# Shaping an antibody interface against a DUF504 protein

The target was a DUF504 domain-containing protein from Flavobacteriia: MSEISKVVKTQSVHDSVYDRAELVEKELIPAMKFPVEEVLLTEEERKQRARKIHRATSLGNLEKHKVHIVFEDNNGLKKTSTTIWAQTEKKIVLKGGNSIPVHRIWEVVI

The starting binder was an antibody Fv: VH: EVTLKESGPALVKPTQTLTLTCTFSGFDFGRYPDAIGWIRQPPGKALEWLANIRAIGSESYNPSLKNRLTISKDTSKNQVVLTMTNMDPVDTATYYCARVTSKGFVVWGQGTMVTVSS VL: DIQMTQSPSSLSASVGDRVTITCLASEDISSELAWYQQKPGKAPKLLIYAADNLESGVPSRFSGSGSGTDYTLTISSLQPEDFATYYCQQSFRYPFTFGGGTKVEIK

A model of the two together, with the target as the first chain:
Amino acid sequence: MSEISKVVKTQSVHDSVYDRAELVEKELIPAMKFPVEEVLLTEEERKQRARKIHRATSLGNLEKHKVHIVFEDNNGLKKTSTTIWAQTEKKIVLKGGNSIPVHRIWEVVI
Amino acid sequence: EVTLKESGPALVKPTQTLTLTCTFSGFDFGRYPDAIGWIRQPPGKALEWLANIRAIGSESYNPSLKNRLTISKDTSKNQVVLTMTNMDPVDTATYYCARVTSKGFVVWGQGTMVTVSS
Amino acid sequence: DIQMTQSPSSLSASVGDRVTITCLASEDISSELAWYQQKPGKAPKLLIYAADNLESGVPSRFSGSGSGTDYTLTISSLQPEDFATYYCQQSFRYPFTFGGGTKVEIK
Repeated sequence: MSEISKVVKTQSVHDSVYDRAELVEKELIPAMKFPVEEVLLTEEERKQRARKIHRATSLGNLEKHKVHIVFEDNNGLKKTSTTIWAQTEKKIVLKGGNSIPVHRIWEVVI
Repeated sequence: EVTLKESGPALVKPTQTLTLTCTFSGFDFGRYPDAIGWIRQPPGKALEWLANIRAIGSESYNPSLKNRLTISKDTSKNQVVLTMTNMDPVDTATYYCARVTSKGFVVWGQGTMVTVSS
Repeated sequence: DIQMTQSPSSLSASVGDRVTITCLASEDISSELAWYQQKPGKAPKLLIYAADNLESGVPSRFSGSGSGTDYTLTISSLQPEDFATYYCQQSFRYPFTFGGGTKVEIK
């Protein structure tokens, strides 16, 4: 397998999902509806998401670092660029107070 | 009611490319974080996962099959297609498609037997 | 890749017996384990997900247990319709992998 084929075949979920997501302003999130189904099919992915959220929250609180959050509402795949302020048991809280349910987050790109 | 059905050739010659189609109904593939997956089972042997495709188009493949697999979707036809190149007699198996969720392979098609022989 | 080792590979039991099938993962899979039943000539059917959750419509004589690397499927009182091969499968990470199967025969 060539390196180009290997990169395409093993292209990270971040690249594939991130590129397909519609960029939206975080202020649109309160109008969105989120299904109950978890978007990640494996526990490894869910654990990595949790670690990324934890790191992004720390960077946001210490350095006001913006991240890209790729998530899915009932209308499709979206992304937003903002700071994560906090995480509760089931959601993340963004700069400005809006929230996204964790189970609808595909990835967090730091 | 969710249903899935596999279709494709029953007989393939060595080196040929196998194309299988999974036709499904009873769920909105584009609105849920579901996947359609392919699993095969050689006669009298264990199950082997081949590939998943997500409604958003993200694909996952069994690395043991060395780029022989391509999975694609046509949401307008409620179909998922698996292509497997360079078929060999060891690839003789029943091929299943299934709805995949975080619970696992929750609904299976009836399967289609593919024999690879000259 | 995570290897799943099932034991026994086959067993024979009488109607009413308690049957236990084990599945060992090569590493901690955090209870991300499903059990399937497959009758001859049929597709597999999901019985148990996330190690110990019974799928809708599955008889209560089936139960799952375990954590870490060690998992068990139990049939508390074997019935004639339970003649089948049983498979475990991990969903902790890709690639998804199955155990080798346990064939249950009714005496």

The site centered on target residues E37 to K47, where a loop carrying hydrophobic V39 and L41 ran into a helix with three glutamates followed by R46 and K47. Nearby lay a second target surface formed by R20, N74 and the strand residues E72, L77 and W106.

All structures and binding effects described here were computed, not measured. Numbering is sequential along each chain, and binder residues are marked heavy or light. Each step made swaps in the parent, meaning the best design up to that point.

## The light chain and the target's loop and helix

Step 1 made light E32→Q + R93→H + F96→Y, and the predicted consequence was preserved binding. Light E32 had formed a salt bridge with target R46 while sitting close to the like-charged E43. Glutamine removed that repulsion but reduced the bridge to a hydrogen bond, possibly an even trade. Light H93 and Y96 still lay against target E44 and T42, respectively. The starting design remained the parent.

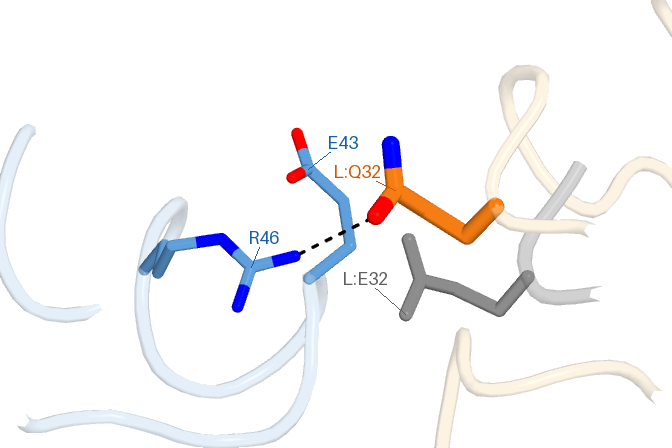
Light E32→Q is shown with the old side chain in gray, the new one in orange, and target E43 and R46 in blue. The close-ups each come from a single predicted structure, whose polar contacts are dashed; some don't hold up in repeat predictions, and the text doesn't count them.

The step 2 variant, heavy R54→G + light F96→G, was expected to bind far more weakly than the parent. Heavy R54 had hydrogen-bonded to the target V39 backbone and rested against L41 and W106, while light F96 had covered target T42. The variant could not be placed reliably and was dropped. Glycine removes packing surface and loosens a loop, so either swap could have been responsible.

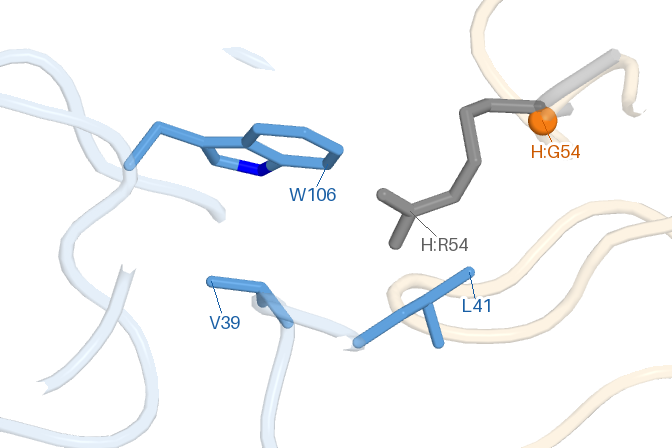
Heavy R54→G is overlaid on the parent's pose beside target V39, L41 and W106.

With heavy R31→L + light F92→E in place at step 3, the binder was predicted to match the parent. Light E92 kept the backbone hydrogen bonds to target E43 and E44 and added a salt bridge to K47. Heavy L31, however, lost the arginine's hydrogen bond to the target N74 backbone. Gain and loss may have cancelled, and the parent stood.

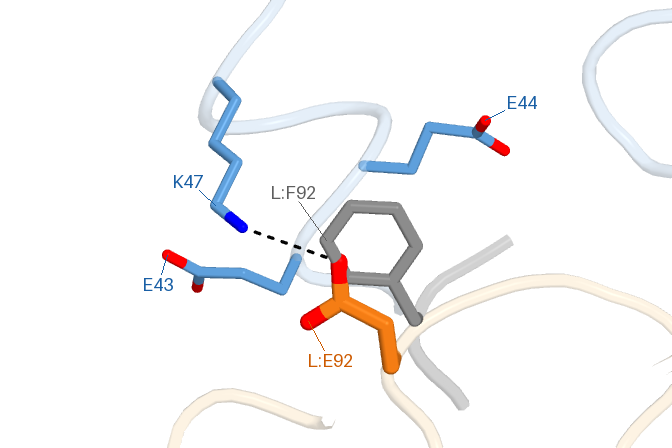
Light F92→E is shown with target E43, E44 and K47.

In step 4, computed affinity following light R93→G + Y94→W turned out much lower. The original side chains had leaned on target E44 and T42, and the variant had no dependable binding geometry. A more flexible loop or an oversized ring might explain this, but the two could not be separated. Neither swap was kept.

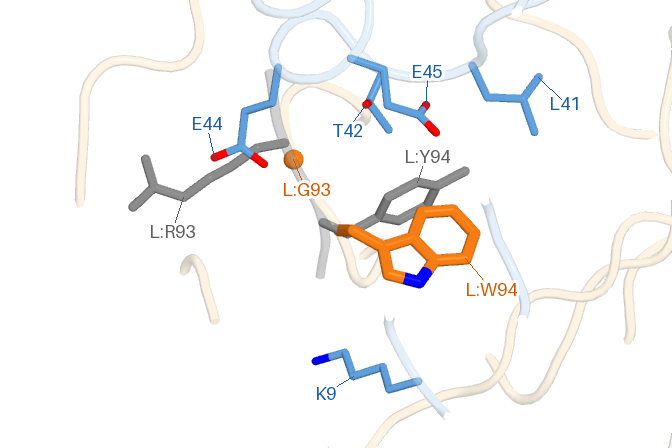
Light R93→G + Y94→W appears near target L41, T42, E44 and E45.

## Heavy CDR2 and the target's strands

Step 5, heavy I56→W + light S91→Q, looked like an improvement in predicted binding. Heavy I56 had contacted target V17 and W106, with a backbone hydrogen bond to R20. Tryptophan spread across target E72, L77 and W106 and hydrogen-bonded to E72, its broad ring and polar NH suiting this mixed surface.

Light S91 had only grazed the target, whereas the longer glutamine reached the backbone of target L41 with a hydrogen bond. Heavy R54 also gained a salt bridge to target E45, although heavy K73 came near the like-charged target R20. Both swaps entered the new parent, their individual shares unknown.

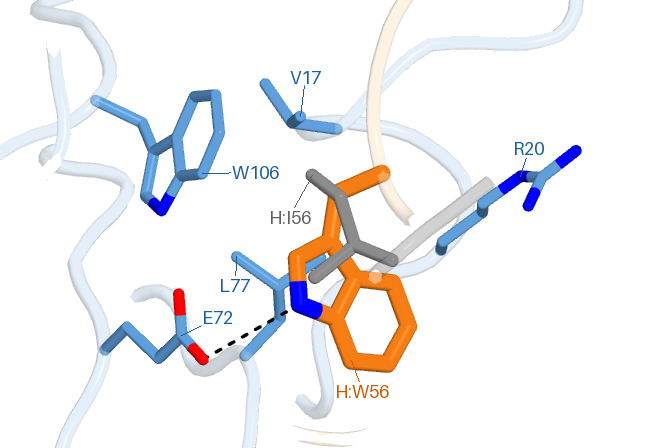
Heavy I56→W is shown among target V17, R20, E72, L77 and W106.

Step 6 made heavy P33→V + R54→L + W56→D, and the predicted consequence was greatly weakened binding. All three original residues had touched target W106, and the swaps also removed the groups bonded to target E45 and E72. No trustworthy complex emerged, and the variant was discarded. Lost packing and an aspartate facing acidic target E72 were plausible causes.

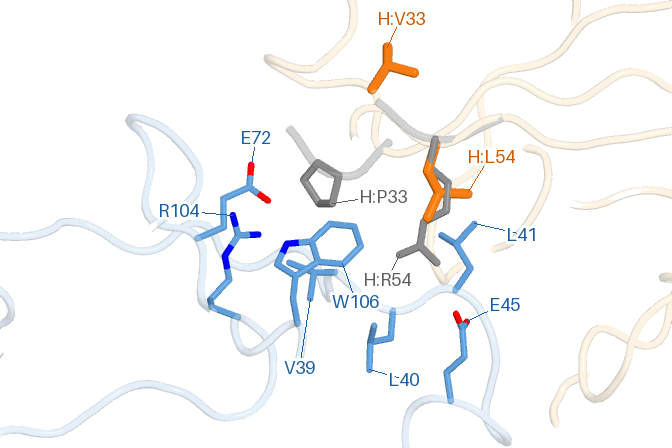
Heavy P33→V + R54→L is overlaid on the parent's pose near target V39, L41, E45 and W106.

The step 7 variant, heavy W56→Y + light Y94→W, was expected to bind on par with the parent, which stayed in place. Heavy Y56, another aromatic hydrogen-bond donor, retained the bond to target E72 and the contacts with L77 and W106. Light W94 lay against target L41 and T42. Its acceptance here suggested that the light-chain glycine, or the combination, had caused the trouble in step 4.

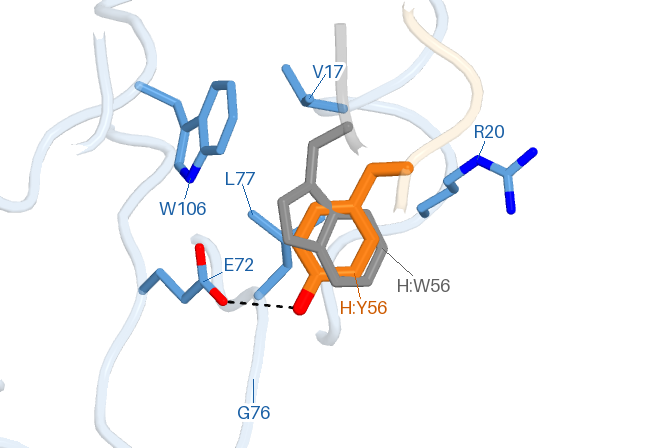
Heavy W56→Y is drawn with target V17, R20, E72, L77 and W106.

## Heavy CDR1 and its surroundings

With heavy P33→R + Y61→V + V100→F in place at step 8, the binder was predicted to fall far short of the parent. Heavy P33 had nestled against target V39 and W106, heavy V100 had only brushed target L41, and heavy Y61 had made no lasting contact. The variant could not be positioned with confidence and was dropped. The two larger side chains may have crowded the interface, or losing the tyrosine may have unsettled the antibody itself.

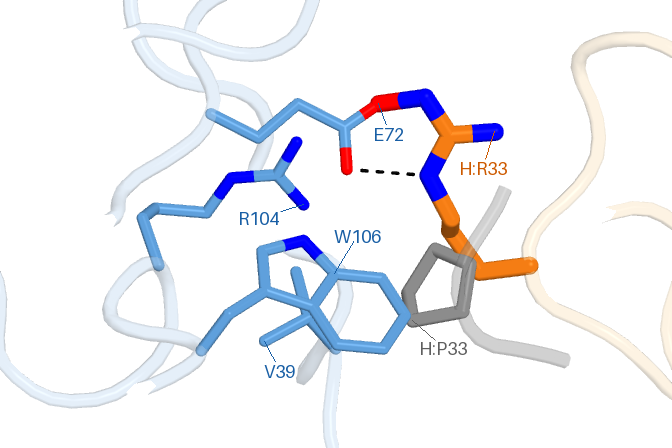
Heavy P33→R is shown near target V39, E72, R104 and W106.

In step 9, computed affinity following heavy D34→P + light F92→E turned out higher. Light E92 again formed a salt bridge with target K47. Heavy position 34 had no stable target contact before or after, but heavy R99 gained a salt bridge to target E37 and heavy V100 settled against target L41. Heavy P33 lost its contact with target V39, and heavy K73 moved away from target R20.

Removing an aspartate may have eased the approach to this acidic loop, although neither swap was tested alone. The pair was carried forward.

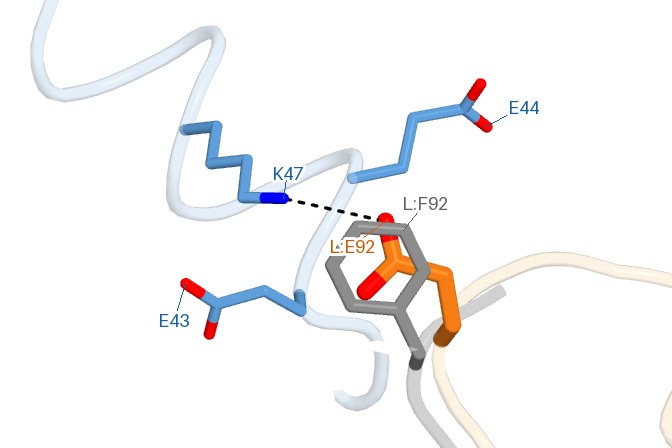
Light F92→E appears beside target E43, E44 and K47.

Step 10, heavy P33→S + W56→I, looked like a wash in the prediction and was not adopted. Heavy I56 returned to target V17 and W106, giving up the hydrogen bond to E72. Heavy S33 made only glancing contacts where proline had made no steady ones. Either serine compensated, or tryptophan mattered less than its contacts in step 5 implied.

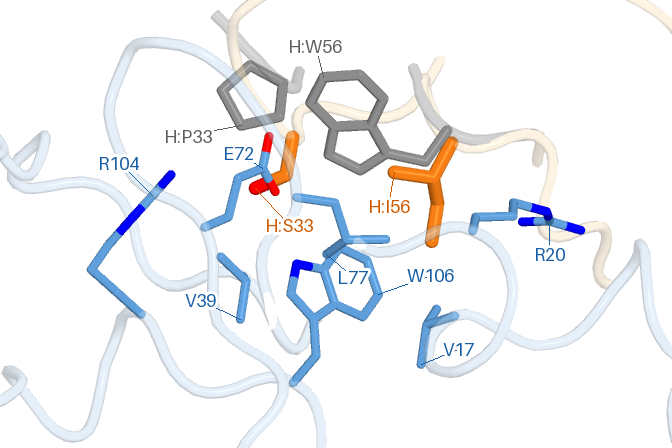
Heavy P33→S + W56→I is shown with target V17, R20, V39, E72 and W106.

Step 11 made heavy P33→S + heavy P34→R + light E32→S, and the predicted consequence was strengthened binding. Neither proline had held steady contact with the target. Now heavy S33 touched target V39 and hydrogen-bonded to E72, while heavy R34 formed a salt bridge with target E37. Heavy W56 shifted from target E72 toward R20.

Light S32 largely withdrew from target E43 and R46, shedding a repulsion along with a salt bridge, and light Q91 gained a backbone hydrogen bond to target E43. A better charge match to the acidic site was a reasonable reading of the joint effect. All three swaps entered the parent.

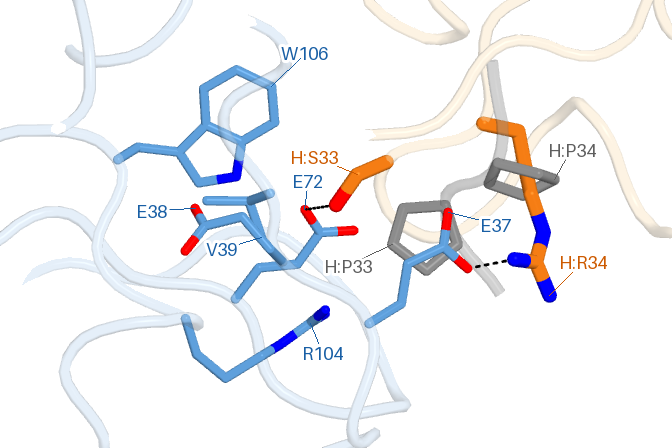
Heavy P33→S + P34→R is drawn with target E37, E38, V39 and E72.

The step 12 variant, heavy R31→L + Y32→H + R34→W, was expected to bind about as well as the parent. It lost hydrogen bonds to target E72 and N74, along with the heavy R34 bridge to target E37. Elsewhere, heavy A35 met target L41 and heavy K73 paired with target D15, though acidic heavy E59 also approached that aspartate. The contacts did not fully explain why the losses cost so little. The parent was retained.

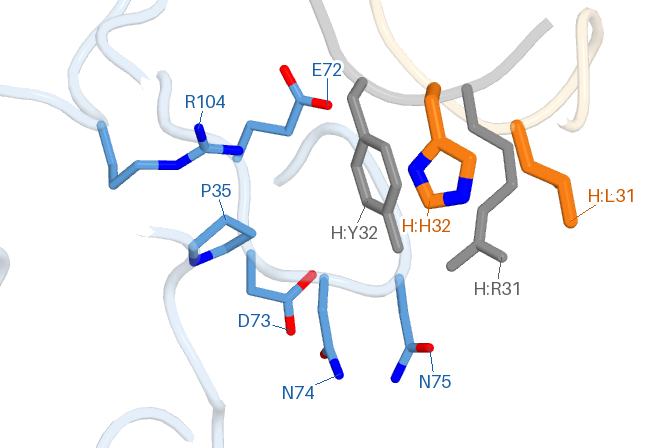
Heavy R31→L + Y32→H appears near target P35, E72, N74 and N75.

## The CDR3 loops and heavy CDR2

With heavy S102→H + light Y94→L in place at step 13, the binder was predicted to equal the parent. Heavy H102 lay against target E38 as serine had, and light L94 took over the tyrosine's contact with target T42, which apparently did not require an aromatic ring. Neither swap was carried forward.

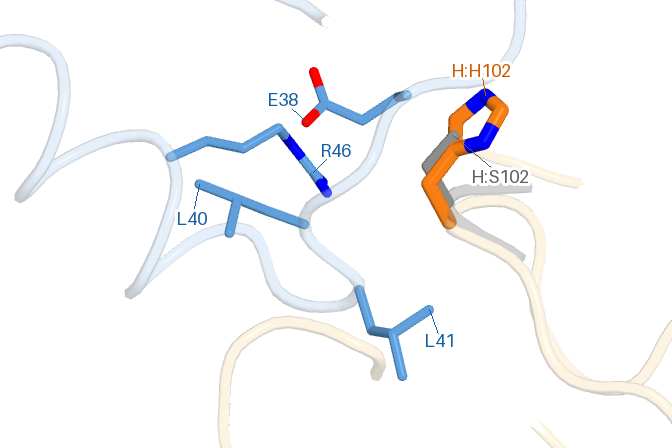
Heavy S102→H is shown with target E38, L40, L41 and R46.

In step 14, computed affinity following heavy W56→E + light Y94→L turned out lower, so the parent stood. Light L94 again preserved the contact with target T42. Heavy W56 had rested on target R20 and L77, whereas glutamate lay among the hydrophobic V17, L77 and W106, with a backbone hydrogen bond to R20. Since leucine had been tolerated in step 13, the likelier cost was shielding a charged group from water.

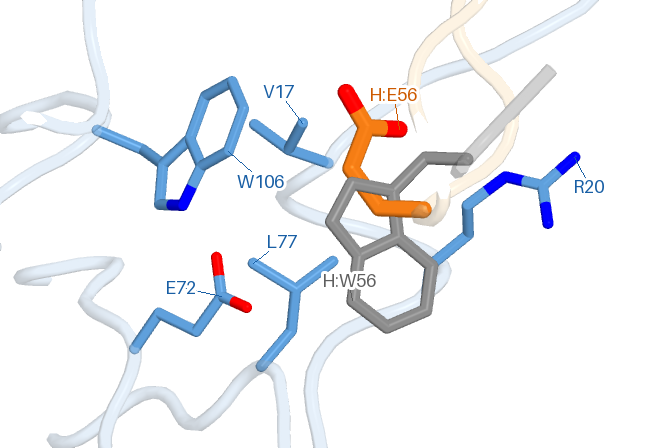
Heavy W56→E is drawn among target V17, R20, E72, L77 and W106.

Step 15, heavy S33→P + light E92→F, looked neutral for predicted binding and left the parent unchanged. Restoring proline removed the contacts with target V39 and E72, though heavy W56 moved back against the latter. Light F92 replaced the salt bridge to target K47 with packing against E44 and K47, and light S30 lost its hydrogen bond to that lysine. The backbone bonds to target E43 and E44 survived, which may explain why such different side chains could serve at light position 92.

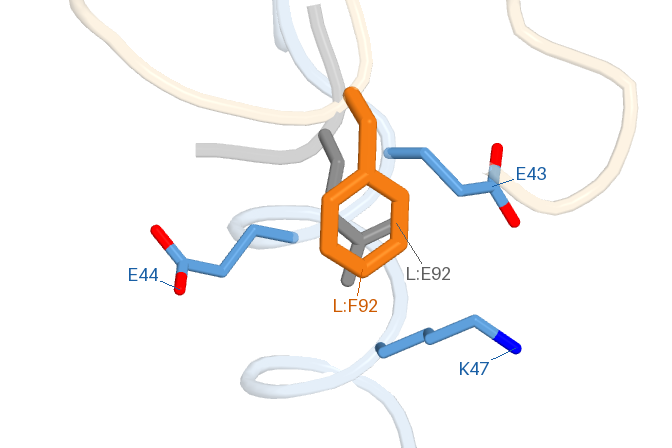
Light E92→F is shown beside target E43, E44 and K47.

Step 16 made heavy W56→E + R99→W, and the predicted consequence was weakened binding. Glutamate again sat against target V17, L77 and W106, while heavy W99 lost the salt bridge to target E37 and found no lasting replacement. This fitted a penalty for acid at heavy position 56, although the lost bridge could also have contributed. The variant was set aside.

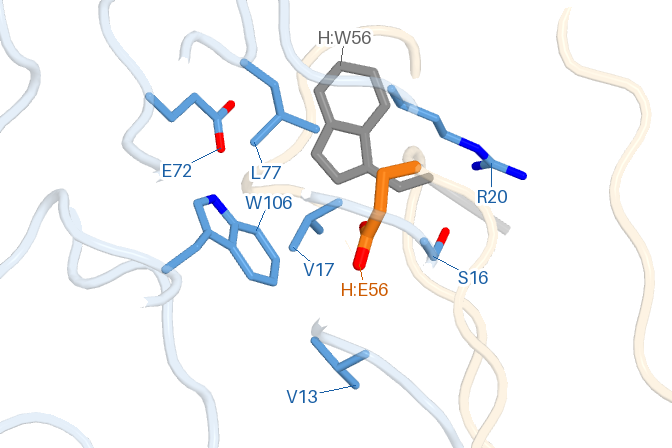
Heavy W56→E appears with target S16, V17, R20, L77 and W106.

The step 17 variant, heavy S58→N + S102→A, was expected to bind much like the parent and did not replace it. Heavy N58 only skimmed target T10, Q11 and D15, where serine had made no steady contact. Heavy A102 still touched target E38, suggesting that the serine hydroxyl was dispensable.

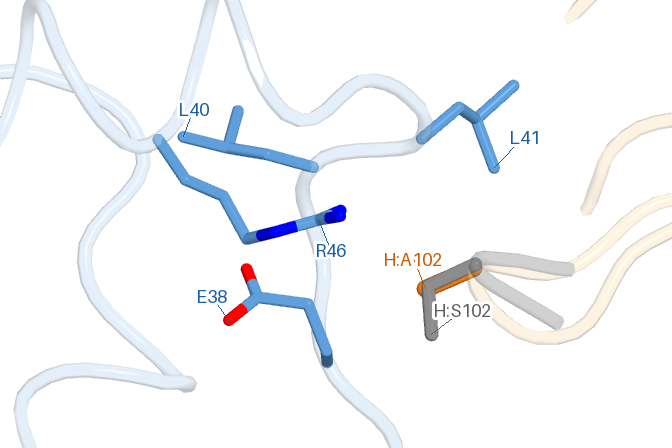
Heavy S102→A is shown near target E38, L40, L41 and R46.

## The whole interface

The best design overall came from step 11: VH: EVTLKESGPALVKPTQTLTLTCTFSGFDFGRYSRAIGWIRQPPGKALEWLANIRAWGSESYNPSLKNRLTISKDTSKNQVVLTMTNMDPVDTATYYCARVTSKGFVVWGQGTMVTVSS VL: DIQMTQSPSSLSASVGDRVTITCLASEDISSSLAWYQQKPGKAPKLLIYAADNLESGVPSRFSGSGSGTDYTLTISSLQPEDFATYYCQQQERYPFTFGGGTKVEIK

Relative to the start, it carried heavy P33→S + D34→R + I56→W and light E32→S + S91→Q + F92→E. Its predicted binding was far better, and its interface was modelled with confidence.

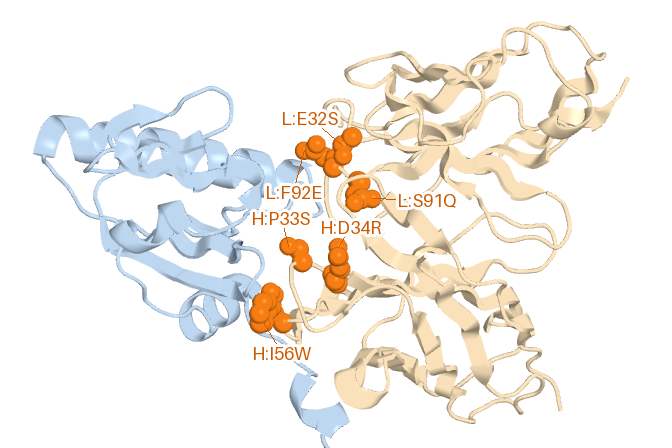
The final complex shows the target in pale blue and the binder in pale orange, with side chains that differ from the start as orange spheres.

The predictions favored positive charge facing the target's acidic stretch, with heavy R34 and R99 at target E37 and heavy R54 at target E45. Heavy R54 also lay against target L41 and W106, while heavy R34 was replaceable in one combination. Heavy position 56 suited an uncharged, largely hydrophobic side chain, whether tryptophan, tyrosine or isoleucine, and heavy position 33 accepted compact serine or proline.

On the light chain, the favored design anchored itself to the target backbone at L41, E43 and E44 through light Q91 and the main chain of light position 92, where glutamate or phenylalanine served. It kept a small, neutral residue at light position 32. Light position 94 accepted several large side chains against target T42, and heavy position 102 was also permissive.

The predictions disfavored acid at heavy position 56. They also went against variants that removed heavy R54 or R99, put glycine at light positions 93 or 96, or enlarged heavy positions 33 and 100 together. Because every swap came with others, the firmest cautions were the repeated ones: keep heavy R54, and keep negative charge off the hydrophobic patch around target L77 and W106.